The target is ThsB, a TIR-like domain protein from Thoeris, a bacterial defense system against phages. The site combines one face of a helix with neighboring loops, offering both hydrophobic side chains and polar groups.

Target sequence: MGLARAFVGFSSTDIHNYRLMQAWKANSNIDFNFADCQLNSALNSQSEVYIKRKCRERINMAGKYLMLIGKDTRSRHKYVRWEAEVAIEKGCTIIGVNLDGSRYMVKETCPPIIRDIGAIFVPFLPKIIAYAIENYSMANDNDNYHYLEHIYTSLGYK

The starting design, a 92-residue minibinder: SKAAKEKLKRQLAFLRMLKGSIKLTVEIYTEMIKNAKSEEQREDAIEVGIELLKFFTELFFKTIKKIIEDSKKDGLDMKEVIENIEEIINEN

The two are predicted to dock like this:
């Protein structure tokens, strides 16, 4: 019964990528299933303490935190950083999703909060994201992880 | 029936979302290709664009097929069903 539960964190400039992800999730013909715990954007005017409390309520329902990493996620990151802090505090598995298609951690775009903590990094592709949600467990070390090429080949990617 | 028409309405809304997703994929990844700062970055963006278009386009046509099959089984007016699908296909 239990779908993997995930919270998706993203900068408002990446709302369109989140919309594409929702289109994947709505598709009954793919195994891209997770319970989306996203916060309501109407909370954006609240204090850090209040926002983190709301994040904790939602993240208690999730074991995975997916951060969409776009061009401004590192710099325009107040709420995304607070979400990530709560997810790490709660021991969620952290998955970084490179919107530009990079298969590994990219220092120039990756927010420091999820760098060097045992997170895995994947491109914005449905099957590898689903694979990570199903199979990755947080390494709890000072490294950054990525999948080897044969995993991509087995999912039908180059 | 009322239930069948509601199902068709949901299926058509999903089809429209898929068409929107195809258009959005092109817009996002064409912009990323244009603004790429390295050949590697450009190639990565191209690959995502290709894979997402393959994904959404395949799903779009599979959804059309399912709409037609389900509507026939449900006894709906197939002329009207096809017209609704054509309208979505021809949207800008």
């Amino acid at each position: 019964m239990g779908l993997a539960r995930a919270f998706v964190g993203f900068s408002s400039t990446d709302i369109h990528n989140y919309r594409l992800m929702q289109a994947w999730k709505a598709n009954s013909n793919i195994d891209f299933n997770f319970a989306d715990c996203q916060l309501n954007s109407a909370l954006n005017s609240q204090s850090e303490v209040y926002i983190k409390r709301k994040c904790r309520e939602r993240i208690n329902m999730a074991g995975k935190y997916l951060m969409l990493i776009g061009k401004d996620t590192r710099s325009r990151h107040k709420y995304v950083r607070w979400e990530a802090e709560v997810a790490i505090e709660k021991g969620c598995t952290i998955i970084g999703v490179n919107l530009d298609g990079s298969r590994y951690m990219v220092k120039e775009t990756c927010p420091p909060i999820i760098r060097d903590i045992g997170a895995i990094f994947v491109p914005f592709l449905p099957k590898i994201i689903a694979y990570a949600i199903e199979n990755y467990s947080m390494a709890n070390d000072n490294d950054n992880y990525h999948y080897l090429e044969h995993i991509y080949t087995s999912l039908g990617y180059k | 029936s009322k239930a069948a028409k509601e199902k068709l309405k949901r299926q058509l809304a999903f089809l429209r979302m898929l068409k929107g997703s195809i258009k959005l994929t092109v817009e996002i990844y064409t912009e990323m290709i244009k603004n790429a700062k390295s050949e590697e970055q450009r190639e990565d963006a191209i690959e995502v664009g290709i894979e997402l278009l393959k994904f959404f386009t395949e799903l779009f046509f599979k959804t059309i097929k399912k709409i037609i099959e389900d509507s026939k089984k449900d006894g709906l007016d197939m002329k009207e069903v096809i017209e609704n699908i054509e309208e979505i296909i021809n949207e800008n």

The binder's first two helices meet the target's helix around His16, Leu20 and Trp24, and its loops around Leu99 and Phe124. Every structure and effect described here comes from structure prediction, with no binding measured. Each trial mutates the reference, meaning the best design so far.

## Trial 1: positions 52 and 55

p.Leu52Glu + p.Phe55Tyr comes out far behind in the prediction. In the reference, the binder's Leu52 and Phe55 both rest against the target's Trp24, with the leucine also reaching Phe124 and Pro126, and the phenylalanine Ile30. The variant cannot be placed reliably. Burying a carboxylate or an extra hydroxyl among these hydrophobic groups may be costly.

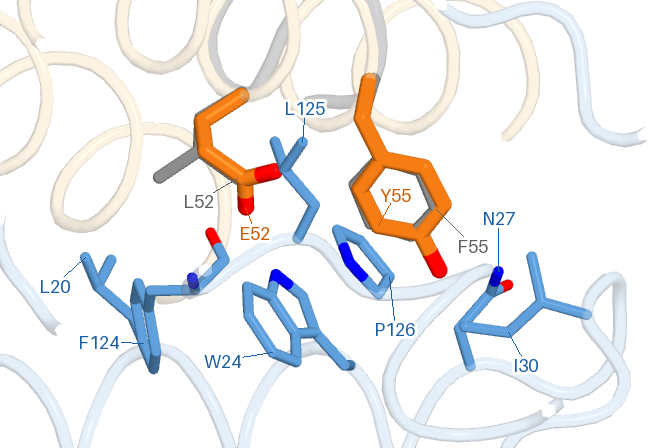
p.Leu52Glu + p.Phe55Tyr overlaid on the reference pose near the target's Trp24, Ile30 and Phe124, with old side chains gray, new ones orange and target residues blue. Throughout, dashed lines are the polar contacts of just the one model drawn; the text follows the consensus of the predictions, so the two can differ.

## Trial 2: positions 41 and 59

p.Gln41Asp + p.Leu59Tyr is computed to be strongly unfavorable. The binder's Gln41 only grazes the target's Asp100, while Leu59 lies against the target's Asn27. No dependable binding mode emerges for the variant. Aspartate could repel Asp100, and tyrosine may be too bulky beside Asn27.

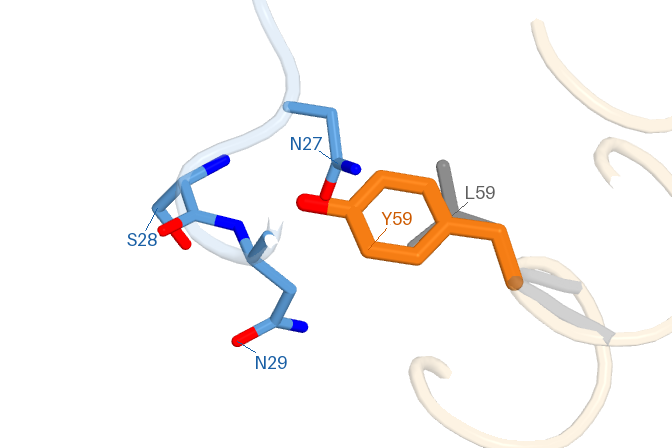
p.Leu59Tyr superimposed on the reference pose, beside the target's Asn27, Ser28 and Asn29.

## Trial 3: positions 48 and 59

p.Val48Leu + p.Leu59Phe is far inferior by the score. Both mutations enlarge a hydrophobic binder residue that already touches the target, Val48 at Leu125 and Leu59 at Asn27. The variant's placement is uncertain, so crowding is only a plausible explanation.

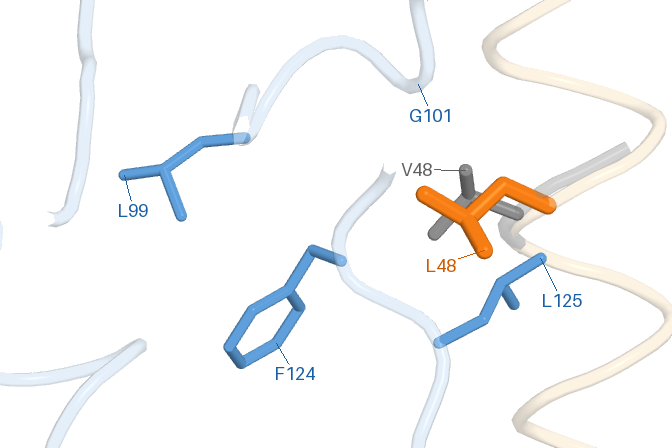
p.Val48Leu overlaid on the reference pose, near the target's Gly101, Phe124 and Leu125.

## Trial 4: positions 44 and 52

p.Asp44Asn + p.Leu52Asn comes out ahead in the prediction and becomes the reference. Binder residue 44 loses its charge but stays against the target's Gly101. Where Leu52 made only nonpolar contacts, Asn52 hydrogen-bonds to the target's Trp24 and the backbone of Phe124, while still leaning on the tryptophan. The binder's Val48 also gains contact with Phe124.

A neutral amide can both donate and accept hydrogen bonds, which may suit polar atoms tucked within this hydrophobic patch. Removing a negative charge near the target's Asp100 could also help, and the two effects cannot be separated.

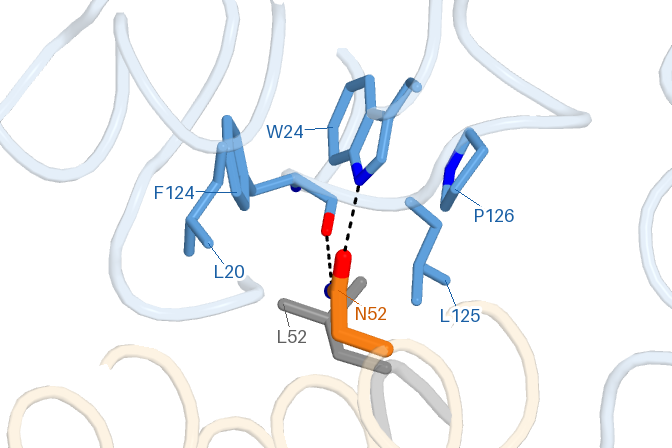
p.Leu52Asn among the target's Trp24, Phe124, Leu125 and Pro126.

## Trial 5: positions 56 and 59

p.Phe56Leu + p.Leu59Lys is expected to reduce affinity sharply. The binder's Phe56 spans the target's Leu20, Ala23 and Trp24, and the variant has no trustworthy docked arrangement. Leucine may cover that helix face less fully, while lysine puts a charge where the binder's Leu59 met the target's Asn27.

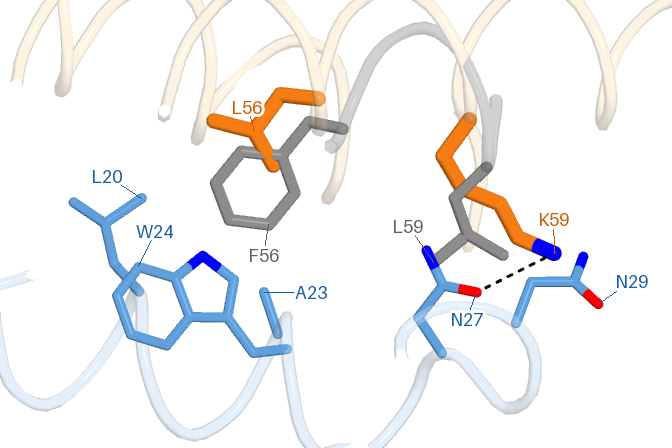
p.Phe56Leu + p.Leu59Lys with the target's Leu20, Ala23, Trp24 and Asn27.

## Trial 6: positions 48 and 51

With p.Val48Asn + p.Glu51Ala, the design falls far behind in the prediction. In the reference, the binder's Val48 nestles against the target's Gly101, Phe124 and Leu125, and Glu51 lies along the target's Leu125 and Tyr157. The model cannot settle on a position for the variant. Both mutations probably strip cover from Leu125, one by changing shape and polarity, the other by shortening the side chain.

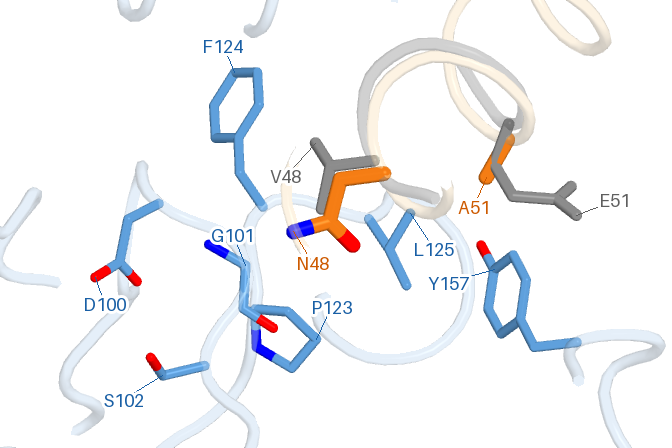
p.Val48Asn + p.Glu51Ala superimposed on the reference pose, near the target's Phe124, Leu125 and Tyr157.

## Trial 7: positions 28 and 41

p.Ile28His + p.Gln41Lys is computed to be highly unfavorable. The binder's His28 hydrogen-bonds to the target's Asn17, replacing the contact of Ile28 with the target's His16. The binder's Lys41 forms a salt bridge with the target's Asp100, which glutamine only brushed. These attractive contacts do not explain the result, though exposed polar pairs compete with water and may not repay lost hydrophobic packing.

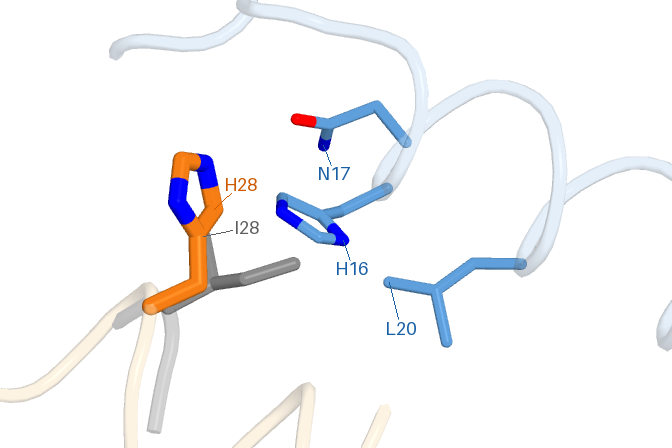
p.Ile28His beside the target's His16, Asn17 and Leu20.

## Trial 8: positions 48 and 55

By the score, p.Val48Thr + p.Phe55Asn is far inferior. The binder's Thr48 keeps valine's contacts with the target's Phe124 and Leu125 but loses Gly101. The binder's Phe55 covered the target's Trp24, Asn27, Ile30 and Pro126, whereas Asn55 reaches only Ile30. The hydrogen bond from the binder's Tyr29 to the target's Asn17 also disappears. Losing the broad aromatic surface is the likeliest cause, though it is not tested alone.

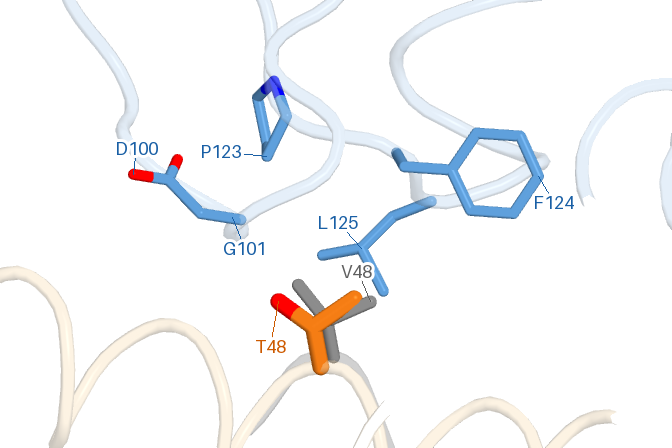
p.Val48Thr near the target's Gly101, Phe124 and Leu125.

## Trial 9: positions 29 and 32

A large drop in affinity is expected from p.Tyr29Arg + p.Met32Gly. In the reference, the binder's Tyr29 hydrogen-bonds to the target's Asn17 and Leu99 backbone and touches Phe124, while Met32 covers the target's Leu99 and Asp100. The variant finds no convincing placement. Flexible, charged arginine may substitute poorly for the ring, and glycine both removes a side chain and tends to weaken helices.

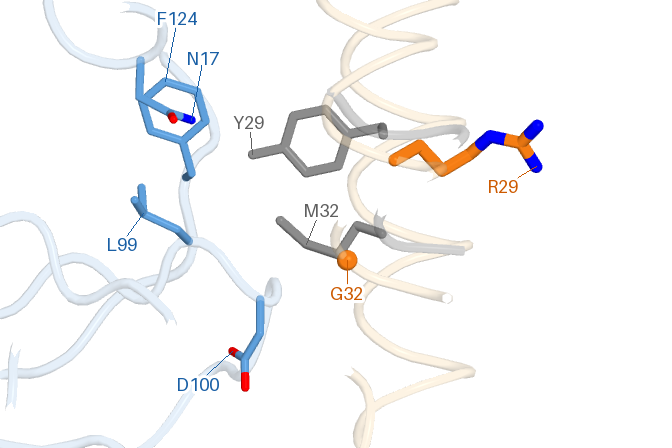
p.Tyr29Arg + p.Met32Gly with the target's Asn17, Leu99, Asp100 and Phe124.

## Trial 10: positions 24 and 48

p.Leu24Ser + p.Val48Thr comes out about level in the prediction, so the reference stays. The binder's Leu24 sat against the target's His16 and Leu20, but serine only skims Leu20. The binder's Thr48, close to valine in shape, retains the target's Gly101, Phe124 and Leu125. The bond between the binder's Tyr29 and the target's Asn17 is lost again. Threonine thus appears tolerable, which strengthens the suspicion that p.Phe55Asn drove the result in trial 8.

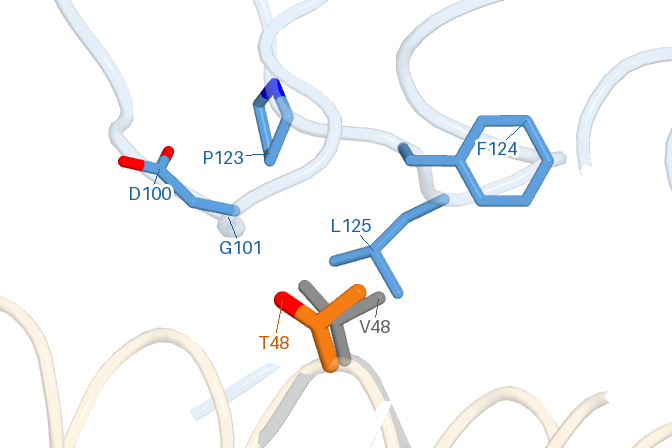
p.Val48Thr alongside the target's Gly101, Pro123, Phe124 and Leu125.

## Trial 11: positions 52 and 59

p.Asn52Asp + p.Leu59Ala is computed to be very unfavorable, and the variant's position on the target is unresolved. The binder's Asn52 bonds to the target's Trp24 and Phe124 backbone. Aspartate has nearly the same shape, but it is charged and cannot normally donate a hydrogen bond, so it may fail to bridge them. Alanine at binder position 59 also offers the target's Asn27 less surface than leucine.

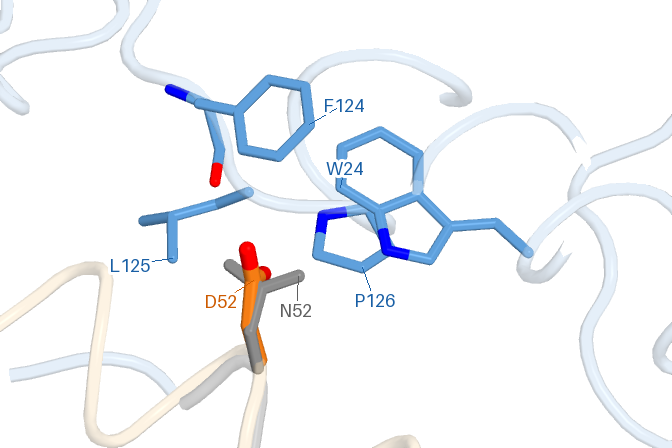
p.Asn52Asp overlaid on the reference pose, among the target's Trp24, Phe124 and Pro126.

## Trial 12: positions 24 and 62

p.Leu24Phe + p.Lys62Leu comes out behind in the prediction. The binder's Phe24 keeps leucine's contact with the target's His16 but loses Leu20, and binder residue 62 has no consistent target contact before or after. Since serine at 24 was tolerated, lost contact alone seems an insufficient explanation. The ring may fit awkwardly, or removing the lysine may affect the binder itself.

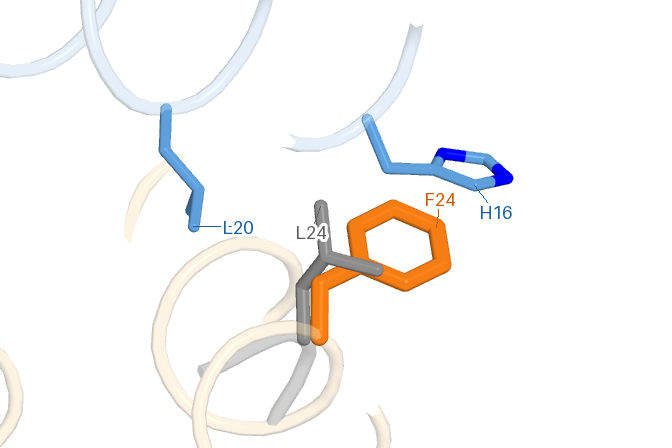
p.Leu24Phe next to the target's His16 and Leu20.

## Trial 13: positions 24 and 29

p.Leu24Val + p.Tyr29His is expected to reduce affinity greatly, and no reliable complex is predicted. Valine shortens the binder side chain facing the target's His16 and Leu20. Histidine may lack the reach of the binder's Tyr29 toward the target's Asn17, Leu99 and Phe124. Given the tolerance for serine at 24, the tyrosine's loss is the stronger suspect.

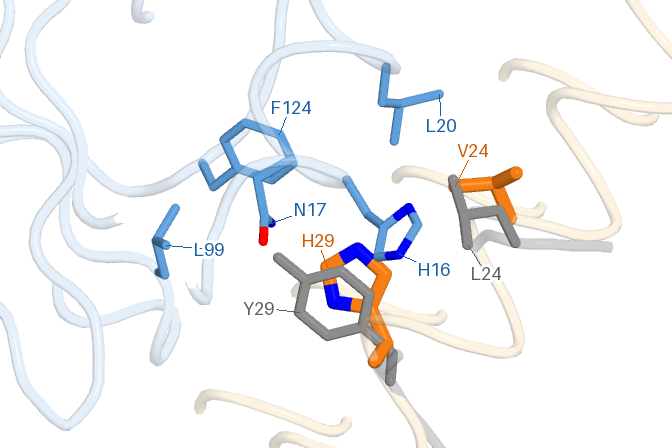
p.Leu24Val + p.Tyr29His with the target's His16, Asn17, Leu20, Leu99 and Phe124.

## Trial 14: positions 56 and 59

p.Phe56Leu + p.Leu59Thr proves far inferior by the score. The binder's Leu56 makes only glancing contact with the target's Trp24, where phenylalanine covered Leu20, Ala23 and Trp24. The binder's Asn52 also loses its hydrogen bond to that tryptophan. The binder's Thr59 keeps the target's Asn27 and adds Ile30, and the binder's Phe14 now reaches Asn27. These gains apparently cannot offset the looser fit around Trp24.

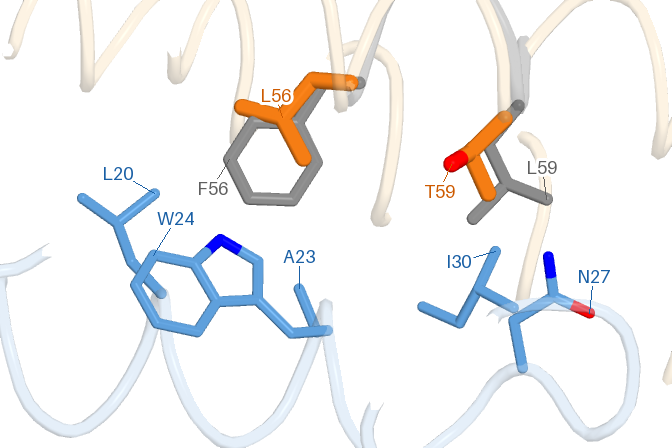
p.Phe56Leu + p.Leu59Thr facing the target's Leu20, Ala23, Trp24, Asn27 and Ile30.

## Trial 15: positions 14 and 45

p.Phe14Thr + p.Ala45Leu is computed to be favorable and is carried forward. The binder's Thr14 largely gives up phenylalanine's contact with the target's Ala26. The binder's Leu45 now rests on the target's Asp100, which alanine scarcely reached, and Gln41 closes in on it too. Meanwhile, the binder's Met32 leaves Asp100, and Tyr29 loses its bond to the target's Leu99 backbone. A closer fit of the second helix against this loop may explain the gain, though neither mutation is isolated.

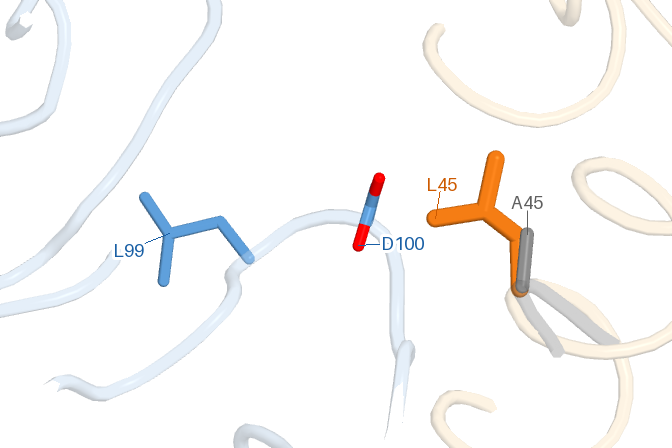
p.Ala45Leu beside the target's Leu99 and Asp100.

## What this target wants

The best design carries p.Phe14Thr + p.Asp44Asn + p.Ala45Leu + p.Leu52Asn. It comes out far ahead of the start in the prediction, and its interface is modelled with confidence.

Final sequence: SKAAKEKLKRQLATLRMLKGSIKLTVEIYTEMIKNAKSEEQRENLIEVGIENLKFFTELFFKTIKKIIEDSKKDGLDMKEVIENIEEIINEN

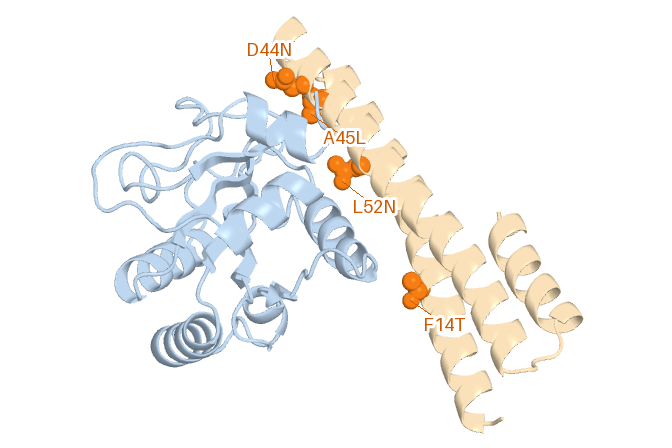
The final complex, with the target pale blue, the binder pale orange and side chains that differ from the start as orange spheres.

Mutations came in pairs, so lessons about single positions remain inferences. The predictions favor phenylalanines at binder positions 55 and 56 around the target's Trp24, with a neutral asparagine at 52 linking that tryptophan to the Phe124 backbone. They favor a compact valine, or possibly threonine, at binder position 48 against the target's Phe124 and Leu125, and retaining Leu59 by the target's Asn27.

On the binder's first helix, the favored residues are Ile28 against the target's His16, Tyr29 bonded to Asn17, and Met32 on Leu99. Near the target's Asp100 and Gly101, the best design uses uncharged Asn44 and Leu45. Binder positions 14 and 24 seem able to take small polar residues.

The predictions argue against an acid at binder position 52, shrinking the central phenylalanines, replacing Tyr29, and trading hydrophobic packing for polar contacts simply because they can form.